Researcher: How does a small helical protein grip a surface where greasy side chains lie among charged ones, covering the former without stranding the latter away from water? Our target is PTS sugar transporter subunit IIA from a Spirochaetaceae bacterium, and the binder is a 64-residue minibinder.

Target sequence: MLKEALSQDLVTVGLSVRNKQEVIDALLDMLCSTGKVKDRRQALQDILANEQRMSTGLEQGIAIPHAKTDAVDEMIACVAVSDRKIDFESIDHKPAHIFIMTLSPKGQTGPHMKFLAEVSRLLKDKKAREKVVAARDSAELFELLTG

Starting binder: SIKEELKLVRAYKKGLRKAVKELEKSPDDEEAKSKIKMYKFLLRILDNWEEDLKEEERREKRRQ

Here is the predicted structure of the unmutated complex.
Amino acid sequence: MLKEALSQDLVTVGLSVRNKQEVIDALLDMLCSTGKVKDRRQALQDILANEQRMSTGLEQGIAIPHAKTDAVDEMIACVAVSDRKIDFESIDHKPAHIFIMTLSPKGQTGPHMKFLAEVSRLLKDKKAREKVVAARDSAELFELLTG
Amino acid sequence: SIKEELKLVRAYKKGLRKAVKELEKSPDDEEAKSKIKMYKFLLRILDNWEEDLKEEERREKRRQ
């Protein structure tokens, strides 16, 4: 359940970012605020390496930057909706505005996979995506993701 | 263990591939097309994770 992985302070709307690098930095800063990222530089390197391996810009305005990293001891995640659409080098060449970042320790594939499956199940529905984009604040977005 | 993680990844991939195959029977259904794209994205992630787990398994065997 997304409720187990998210808290309201890990969900934000109106993220003020201009490009892909700023998105990644802002999301990682959100995760760092938990105190659970032991090495921000390592986490960033692992996220960028994974992005180089495959674009994490999914179609339909969603991007899911993620990494397996020794910088965390448990799976952590955050969700943001940006105030503008961002070129995330998505496969369909369309911009993204719904972002989910996950970090997981190596060797803990199950929780990471379950989280991604749950997010995908929720966001494959167009009406759900529209509500997420229209959320007015973090509390509303959190309720939409976990309700 | 790495072996348990590999088994889990492979089970998820099998389920996703089956779901994609079923959805492909409805090629003009826009909802099915959307689900296929999401599931193929997940399959690409799981392919990478499986590759990483196999490499880690090889590294463990060499150290032992």

Modeller: The binder's second helix makes most of the contact, with help from its first. All structures and outcomes here are computed predictions, and real binding may differ. Each design is compared with the reference, the best so far, and its mutations carry forward only if it becomes the new reference.

Researcher: What does M38F do? The binder's Met38, in the second helix, rests against target Leu58 and Ser120.

Modeller: It ranks better and becomes the reference. Phe38 keeps those neighbours and reaches target Ile64, so the ring probably fills this hydrophobic pocket more fully.

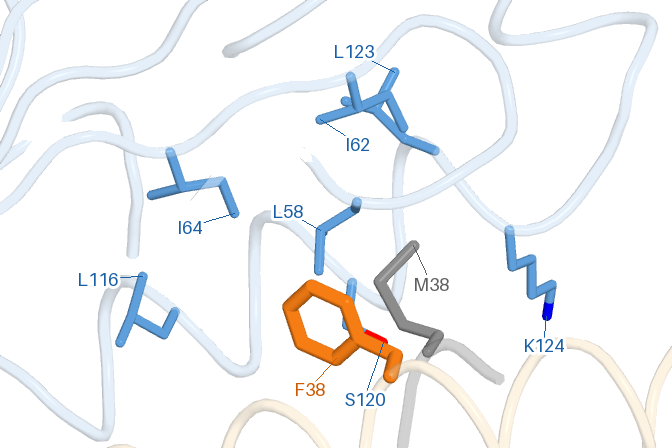
M38F near Leu58, Ile64 and Ser120, with the old side chain gray, the new one orange and target residues blue. These views use one predicted model apiece and draw its polar contacts as dashes; some don't hold up in repeat predictions, and the text doesn't count them.

Researcher: And L8M with F41Y? Leu8, in the first helix, touches target Thr109, while Phe41 sits among target Met54, Thr56, Leu58 and Ile64.

Modeller: Predicted affinity decreases. Met8 still touches Thr109. Tyr41 hydrogen-bonds to the target's Ser55 backbone but leaves Thr56 and Ile64. Accommodating the hydroxyl may cost packing, though either mutation could be responsible.

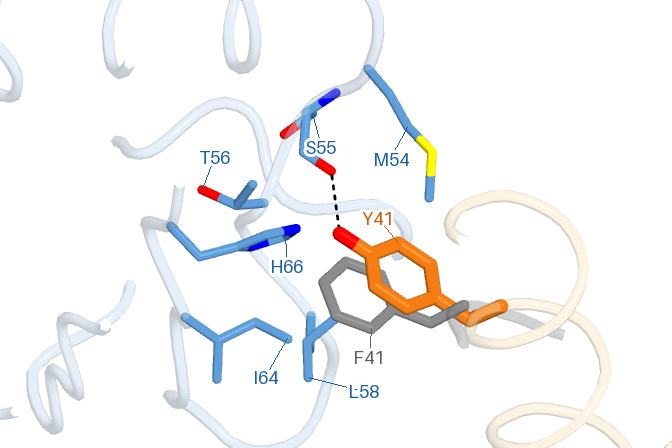
F41Y beside target Met54, Ser55, Leu58 and Ile64.

Researcher: What about E5Y and K37T? Glu5 touches target Gly107 and hydrogen-bonds to Thr109, including its backbone. Lys37 forms a salt bridge with target Glu59.

Modeller: The modelled interaction gets far weaker. Both new residues keep some contact, but the hydrogen bonds and salt bridge disappear. A carboxylate accepts a backbone hydrogen bond well, and tyrosine apparently cannot stand in.

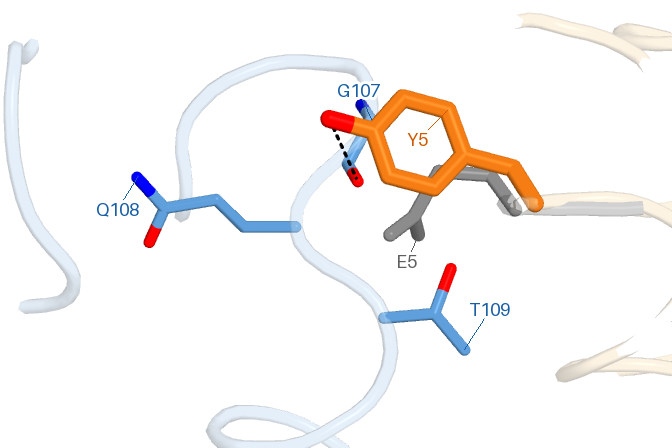
E5Y beside target Gly107, Gln108 and Thr109.

Researcher: Suppose E5L comes with E51D. Glu5 holds target Thr109, and Glu51 pairs with target Arg53.

Modeller: That design ranks far worse, and its placement is too uncertain to read contacts. Leucine's side chain cannot hydrogen-bond, which again casts suspicion on losing Glu5.

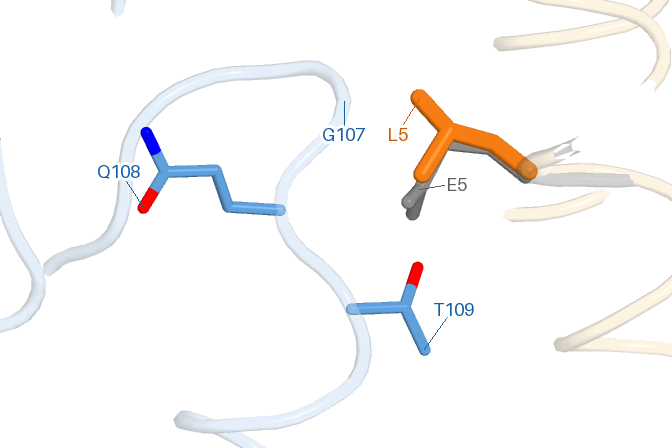
E5L, laid onto the earlier design's pose, near target Gly107 and Thr109.

Researcher: How do F41W and N48D fare? Phe41 occupies the patch around target Met54 and Ile64. Asn48 lies against target Arg53 and hydrogen-bonds to it through its own backbone.

Modeller: They are predicted to diminish binding greatly, with no reliable arrangement of the complex. Tryptophan may be too bulky here, but the added charge could also matter.

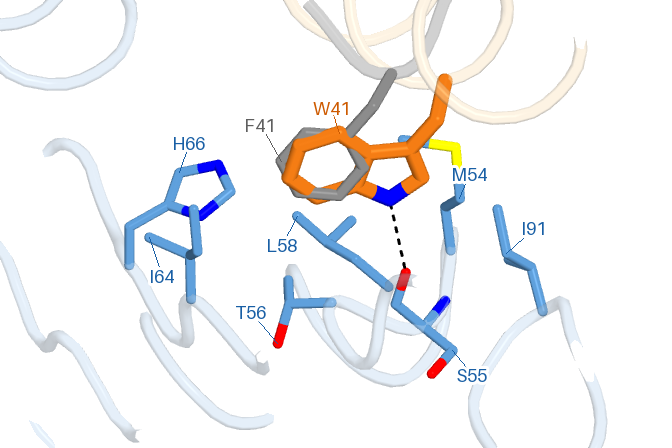
F41W among target Met54, Thr56, Leu58 and Ile64.

Researcher: Take I45T with W49D. Ile45 touches target Met54 and His66, and Trp49 spreads across target Lys68, Thr109, His112 and Met113.

Modeller: The ranking is about the same, so the reference stays. Thr45 hydrogen-bonds to His66, and Asp49 makes a salt bridge with Lys68. These polar partnerships may offset the lost hydrophobic contact.

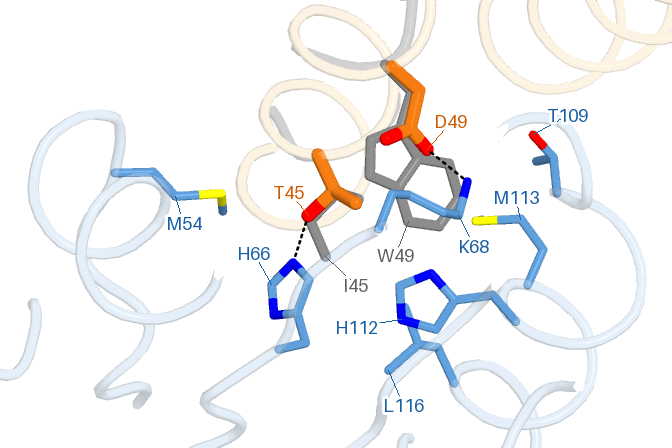
W49D and I45T near target Met54, His66, Lys68 and Met113.

Researcher: What happens with D52H and E56D? Asp52 pairs with target Arg53, while the binder's Glu56 has no lasting partner on the target.

Modeller: The modelled interface deteriorates sharply, and the binder's position becomes uncertain. Removing the negative charge beside Arg53 is the likelier cause, though it is not isolated.

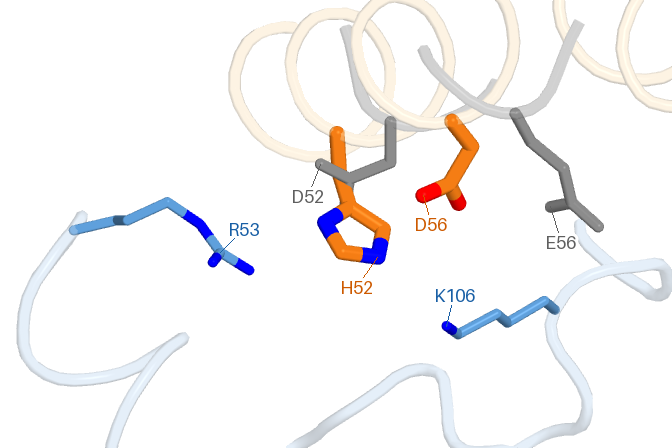
D52H and E56D with target Arg53 and Lys106.

Researcher: And I45V with W49H? Ile45 spans target Met54 and His66, and Trp49 covers the area from Lys68 to Met113.

Modeller: Predicted affinity is essentially unchanged. Val45 keeps only Met54. His49 touches target Lys68 and Gly107 and hydrogen-bonds to Thr109, again suggesting that a polar residue can replace the large ring.

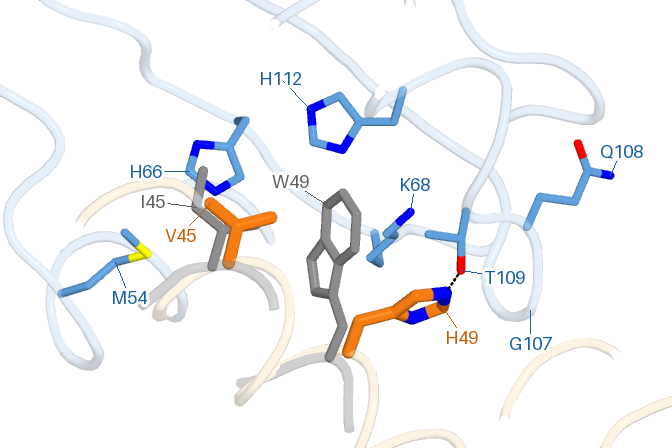
W49H and I45V near target Met54, Lys68, Gly107 and Thr109.

Researcher: What of R44L alone? Arg44 leans on target Met54.

Modeller: It ranks worse. Leu44 still touches Met54, and elsewhere binder Tyr12 leaves target Thr109 while binder Ser34 gains a hydrogen bond to target Gln60. These contacts offer no clear explanation.

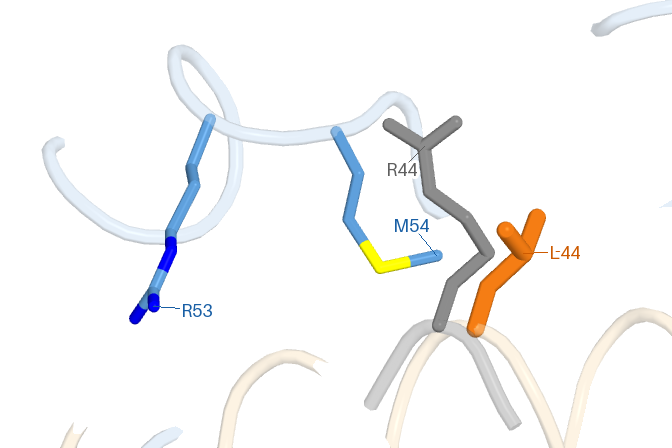
R44L beside target Arg53 and Met54.

Researcher: How about I45L, at the residue touching target Met54 and His66?

Modeller: The modelled interaction gets weaker. Leu45 trades Met54 for target Leu116, and binder Leu42 loses target Met113. Shape may matter, since threonine and valine, which branch next to the backbone like isoleucine, were tolerated in their paired designs.

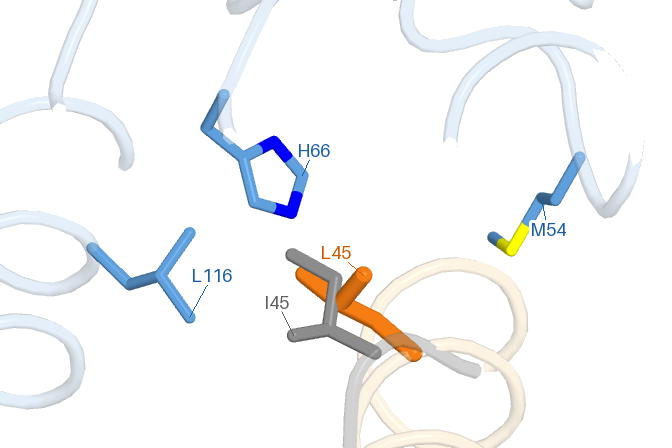
I45L among target Met54, His66 and Leu116.

Researcher: Does E51T change anything? Glu51 has a salt bridge to target Arg53.

Modeller: Predicted binding holds about steady, although Thr51 only grazes Arg53. That bridge seems dispensable, perhaps because binder Asp52 also pairs with the arginine.

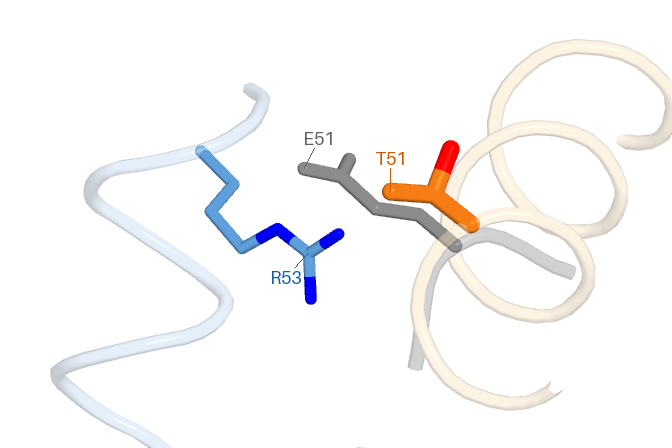
E51T beside target Arg53.

Researcher: Consider K37V with L53Y. Lys37 pairs with target Glu59, and the binder's Leu53 makes no consistent target contact.

Modeller: The modelled interface improves, making this the reference. Val37 touches Glu59 without a salt bridge, while Tyr53 lies against target Gly107 and hydrogen-bonds to Thr109. The tyrosine plausibly extends the interface, though credit is shared. Giving up Lys37 is tolerable here, which points toward Glu5 in the earlier E5Y and K37T loss.

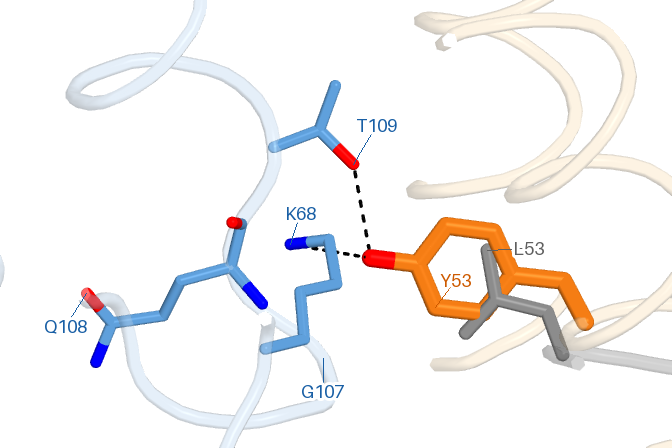
L53Y near target Lys68, Gly107 and Thr109.

Researcher: What do Y12K and Y53F do? Tyr12 touches target Thr109 and Met113, and Tyr53 has its Gly107 contact and Thr109 hydrogen bond.

Modeller: Predicted affinity decreases. Lys12 keeps only Met113, and Phe53, lacking the hydroxyl, merely skims the target. Both loosen contact with Thr109, so either could account for it.

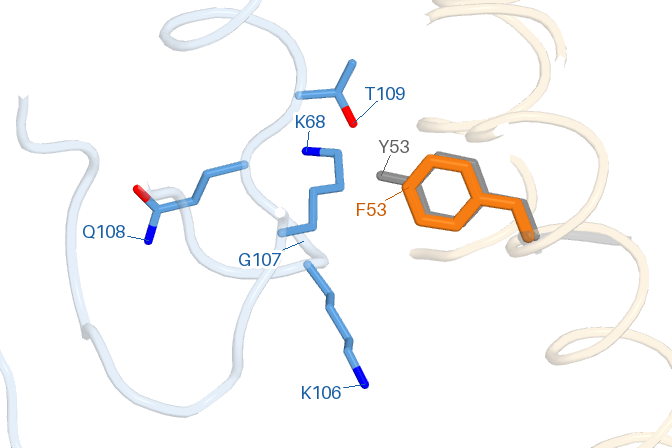
Y53F near target Lys68, Lys106, Gly107 and Thr109.

Researcher: And F38A with N48D? Phe38 contacts target Leu58, Ile64 and Ser120, while Asn48 lies against target Arg53.

Modeller: The design ranks far worse. Asp48 gains a salt bridge to Arg53, but Ala38 touches only target Lys124. Emptying the pocket is the likely cost, although N48D has now appeared in two large declines.

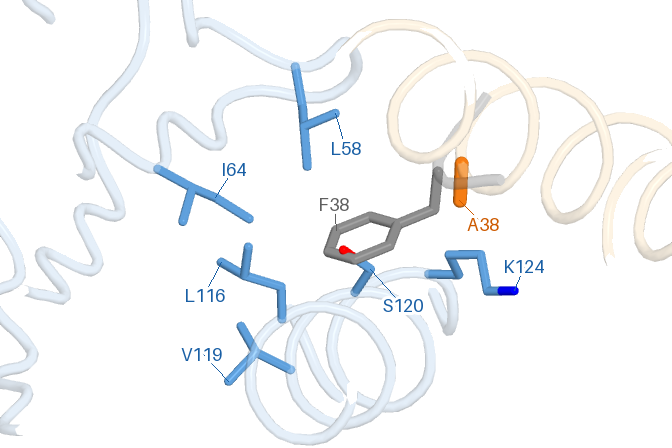
F38A facing target Leu58, Ile64, Ser120 and Lys124.

Researcher: What about K35Q with F38W? Lys35 rests on target Lys124, and Phe38 sits in the Leu58 and Ile64 pocket.

Modeller: The pair is predicted to boost binding and becomes the reference. Gln35 hydrogen-bonds to target Ser120 and Lys124, removing a positive charge beside that lysine. Trp38 adds target Ile62, Val119, Leu123 and Lys124, and hydrogen-bonds to Gln60. Either better charge matching or fuller packing could explain the gain.

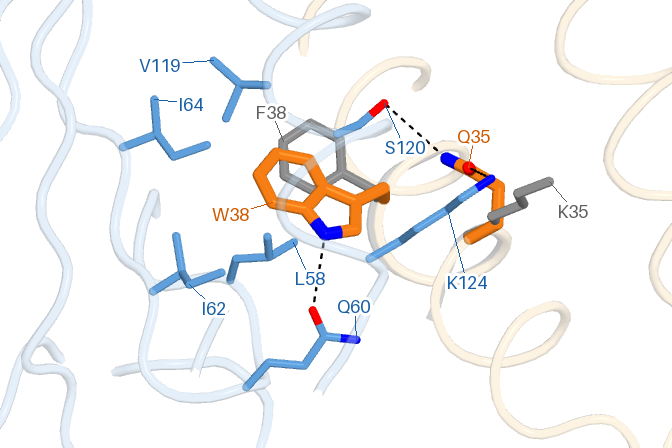
F38W and K35Q near target Leu58, Gln60, Ile62, Ser120 and Lys124.

Researcher: Take S34G with W49D. Ser34 hydrogen-bonds to target Gln60 and the Lys124 backbone. Trp49 still covers target Lys68, Thr109, His112 and Met113.

Modeller: The modelled interaction gets stronger, so both mutations enter the reference. Gly34 bonds to Gln60 through its backbone, Asp49 pairs with Lys68, and binder Ile45 now reaches His112 and Met113. Ile45 may take over some of the ring's packing, which could explain why W49D with I45T only broke even. Glycine may contribute too.

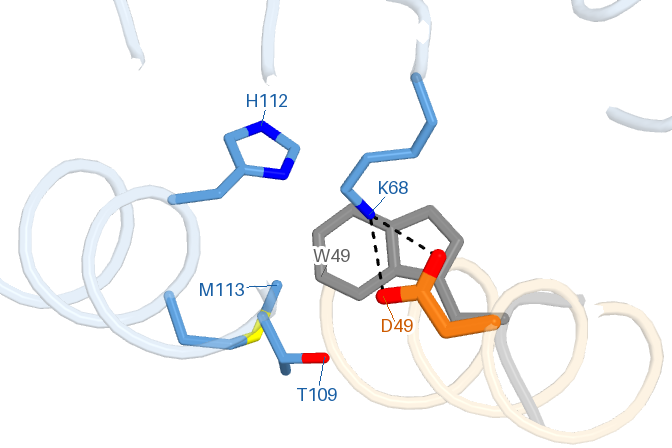
W49D near target Lys68, Thr109, His112 and Met113.

Researcher: How do E31T and W38F compare? Glu31 touches target Lys124 but lies near the similarly charged Asp125. Trp38 fills the pocket and bonds to target Gln60.

Modeller: They rank about level with the reference, which stays. Thr31 keeps Lys124. Phe38 retains much of the pocket but loses Ile64, Lys124 and the Gln60 bond. Either both changes are minor, or relief of repulsion offsets a loss.

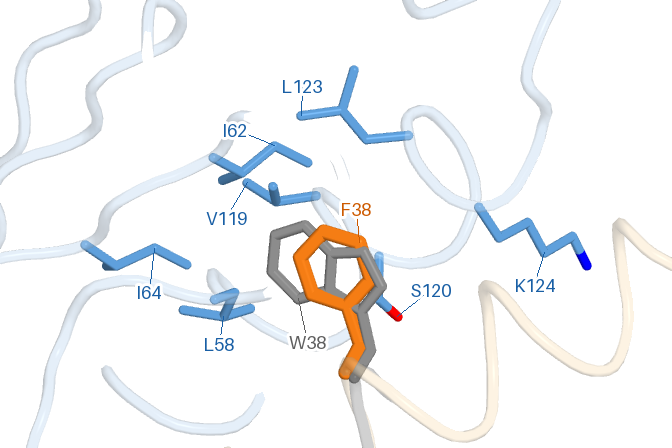
W38F among target Leu58, Ile62, Val119 and Leu123.

Researcher: And F41M with D52G? Phe41 contacts target Met54, Thr56, Leu58 and Ile64, and Asp52 pairs with target Arg53.

Modeller: Predicted affinity decreases steeply. Met41 touches only target Leu58 and Glu59, and Gly52 scarcely reaches Arg53. Lost ring packing and a lost salt bridge may both count, and glycine can also destabilize a helix.

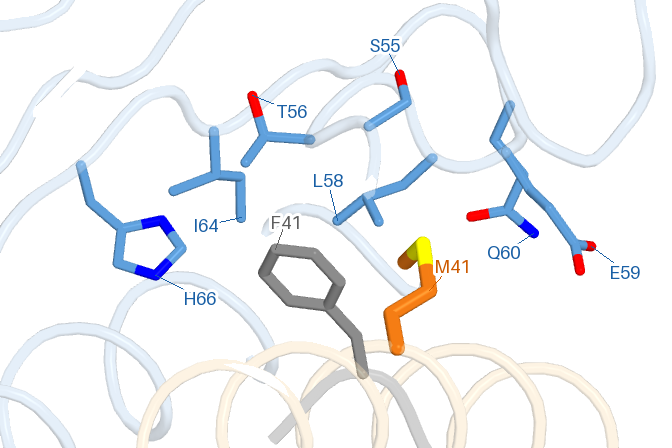
F41M near target Thr56, Leu58, Glu59 and Ile64.

Researcher: What does E31T do by itself, with Glu31 sitting by target Lys124 and Asp125?

Modeller: The modelled interaction is about as strong as before. Thr31 still touches Lys124, and removing the charge brings no evident benefit. That suggests W38F was also nearly neutral.

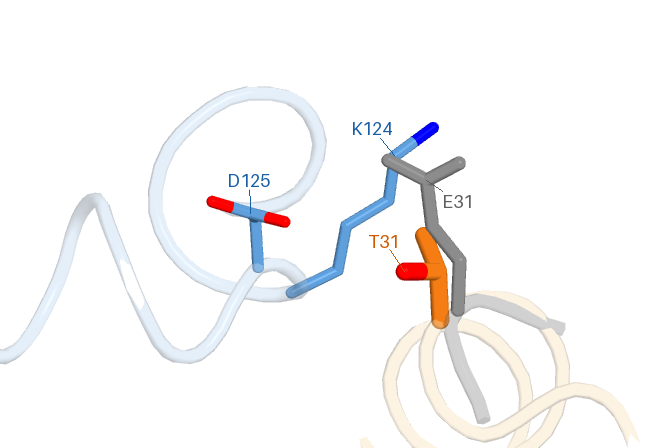
E31T beside target Lys124 and Asp125.

Researcher: Which design comes out best overall?

Modeller: The reference carrying S34G, K35Q, K37V, M38W, W49D and L53Y. It ranks far better than the start, with a confidently predicted interface.

Final binder: SIKEELKLVRAYKKGLRKAVKELEKSPDDEEAKGQIVWYKFLLRILDNDEEDYKEEERREKRRQ

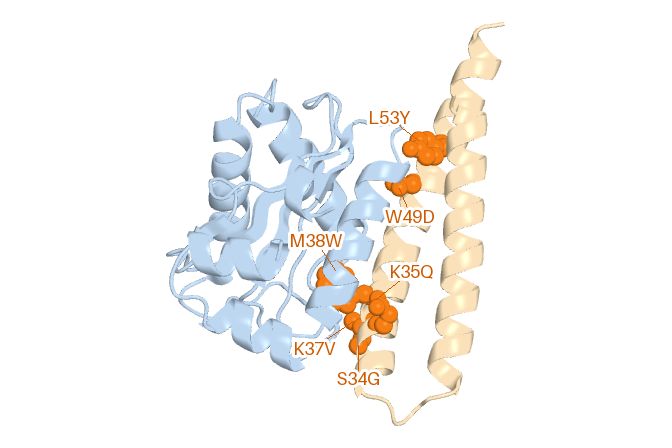
The whole final complex, target pale blue and binder pale orange, with side chains that differ from the start as orange spheres.

Researcher: So what does this target want from a binder?

Modeller: The predictions favor an aromatic core with polar anchors around it. Binder position 38 suits tryptophan or phenylalanine, filling the target pocket around Leu58 and Leu123. Position 41 does best as phenylalanine against target Met54 and Ile64, with isoleucine at 45 alongside.

Around that core, they favor binder Glu5 and Tyr53 hydrogen-bonding to target Thr109, Asp49 pairing with target Lys68, Asp52 pairing with target Arg53, and neutral Gln35 beside target Lys124. Gly34 and Val37 accompany gains, while binder positions 31 and 51 tolerate threonine.

They disfavor leucine at 44 or 45, each tested alone. Designs that shrink 38 to alanine, put aspartate at 48, or replace Glu5, Phe41 or Asp52 also rank worse, though that evidence comes from paired mutations and the blame is less certain.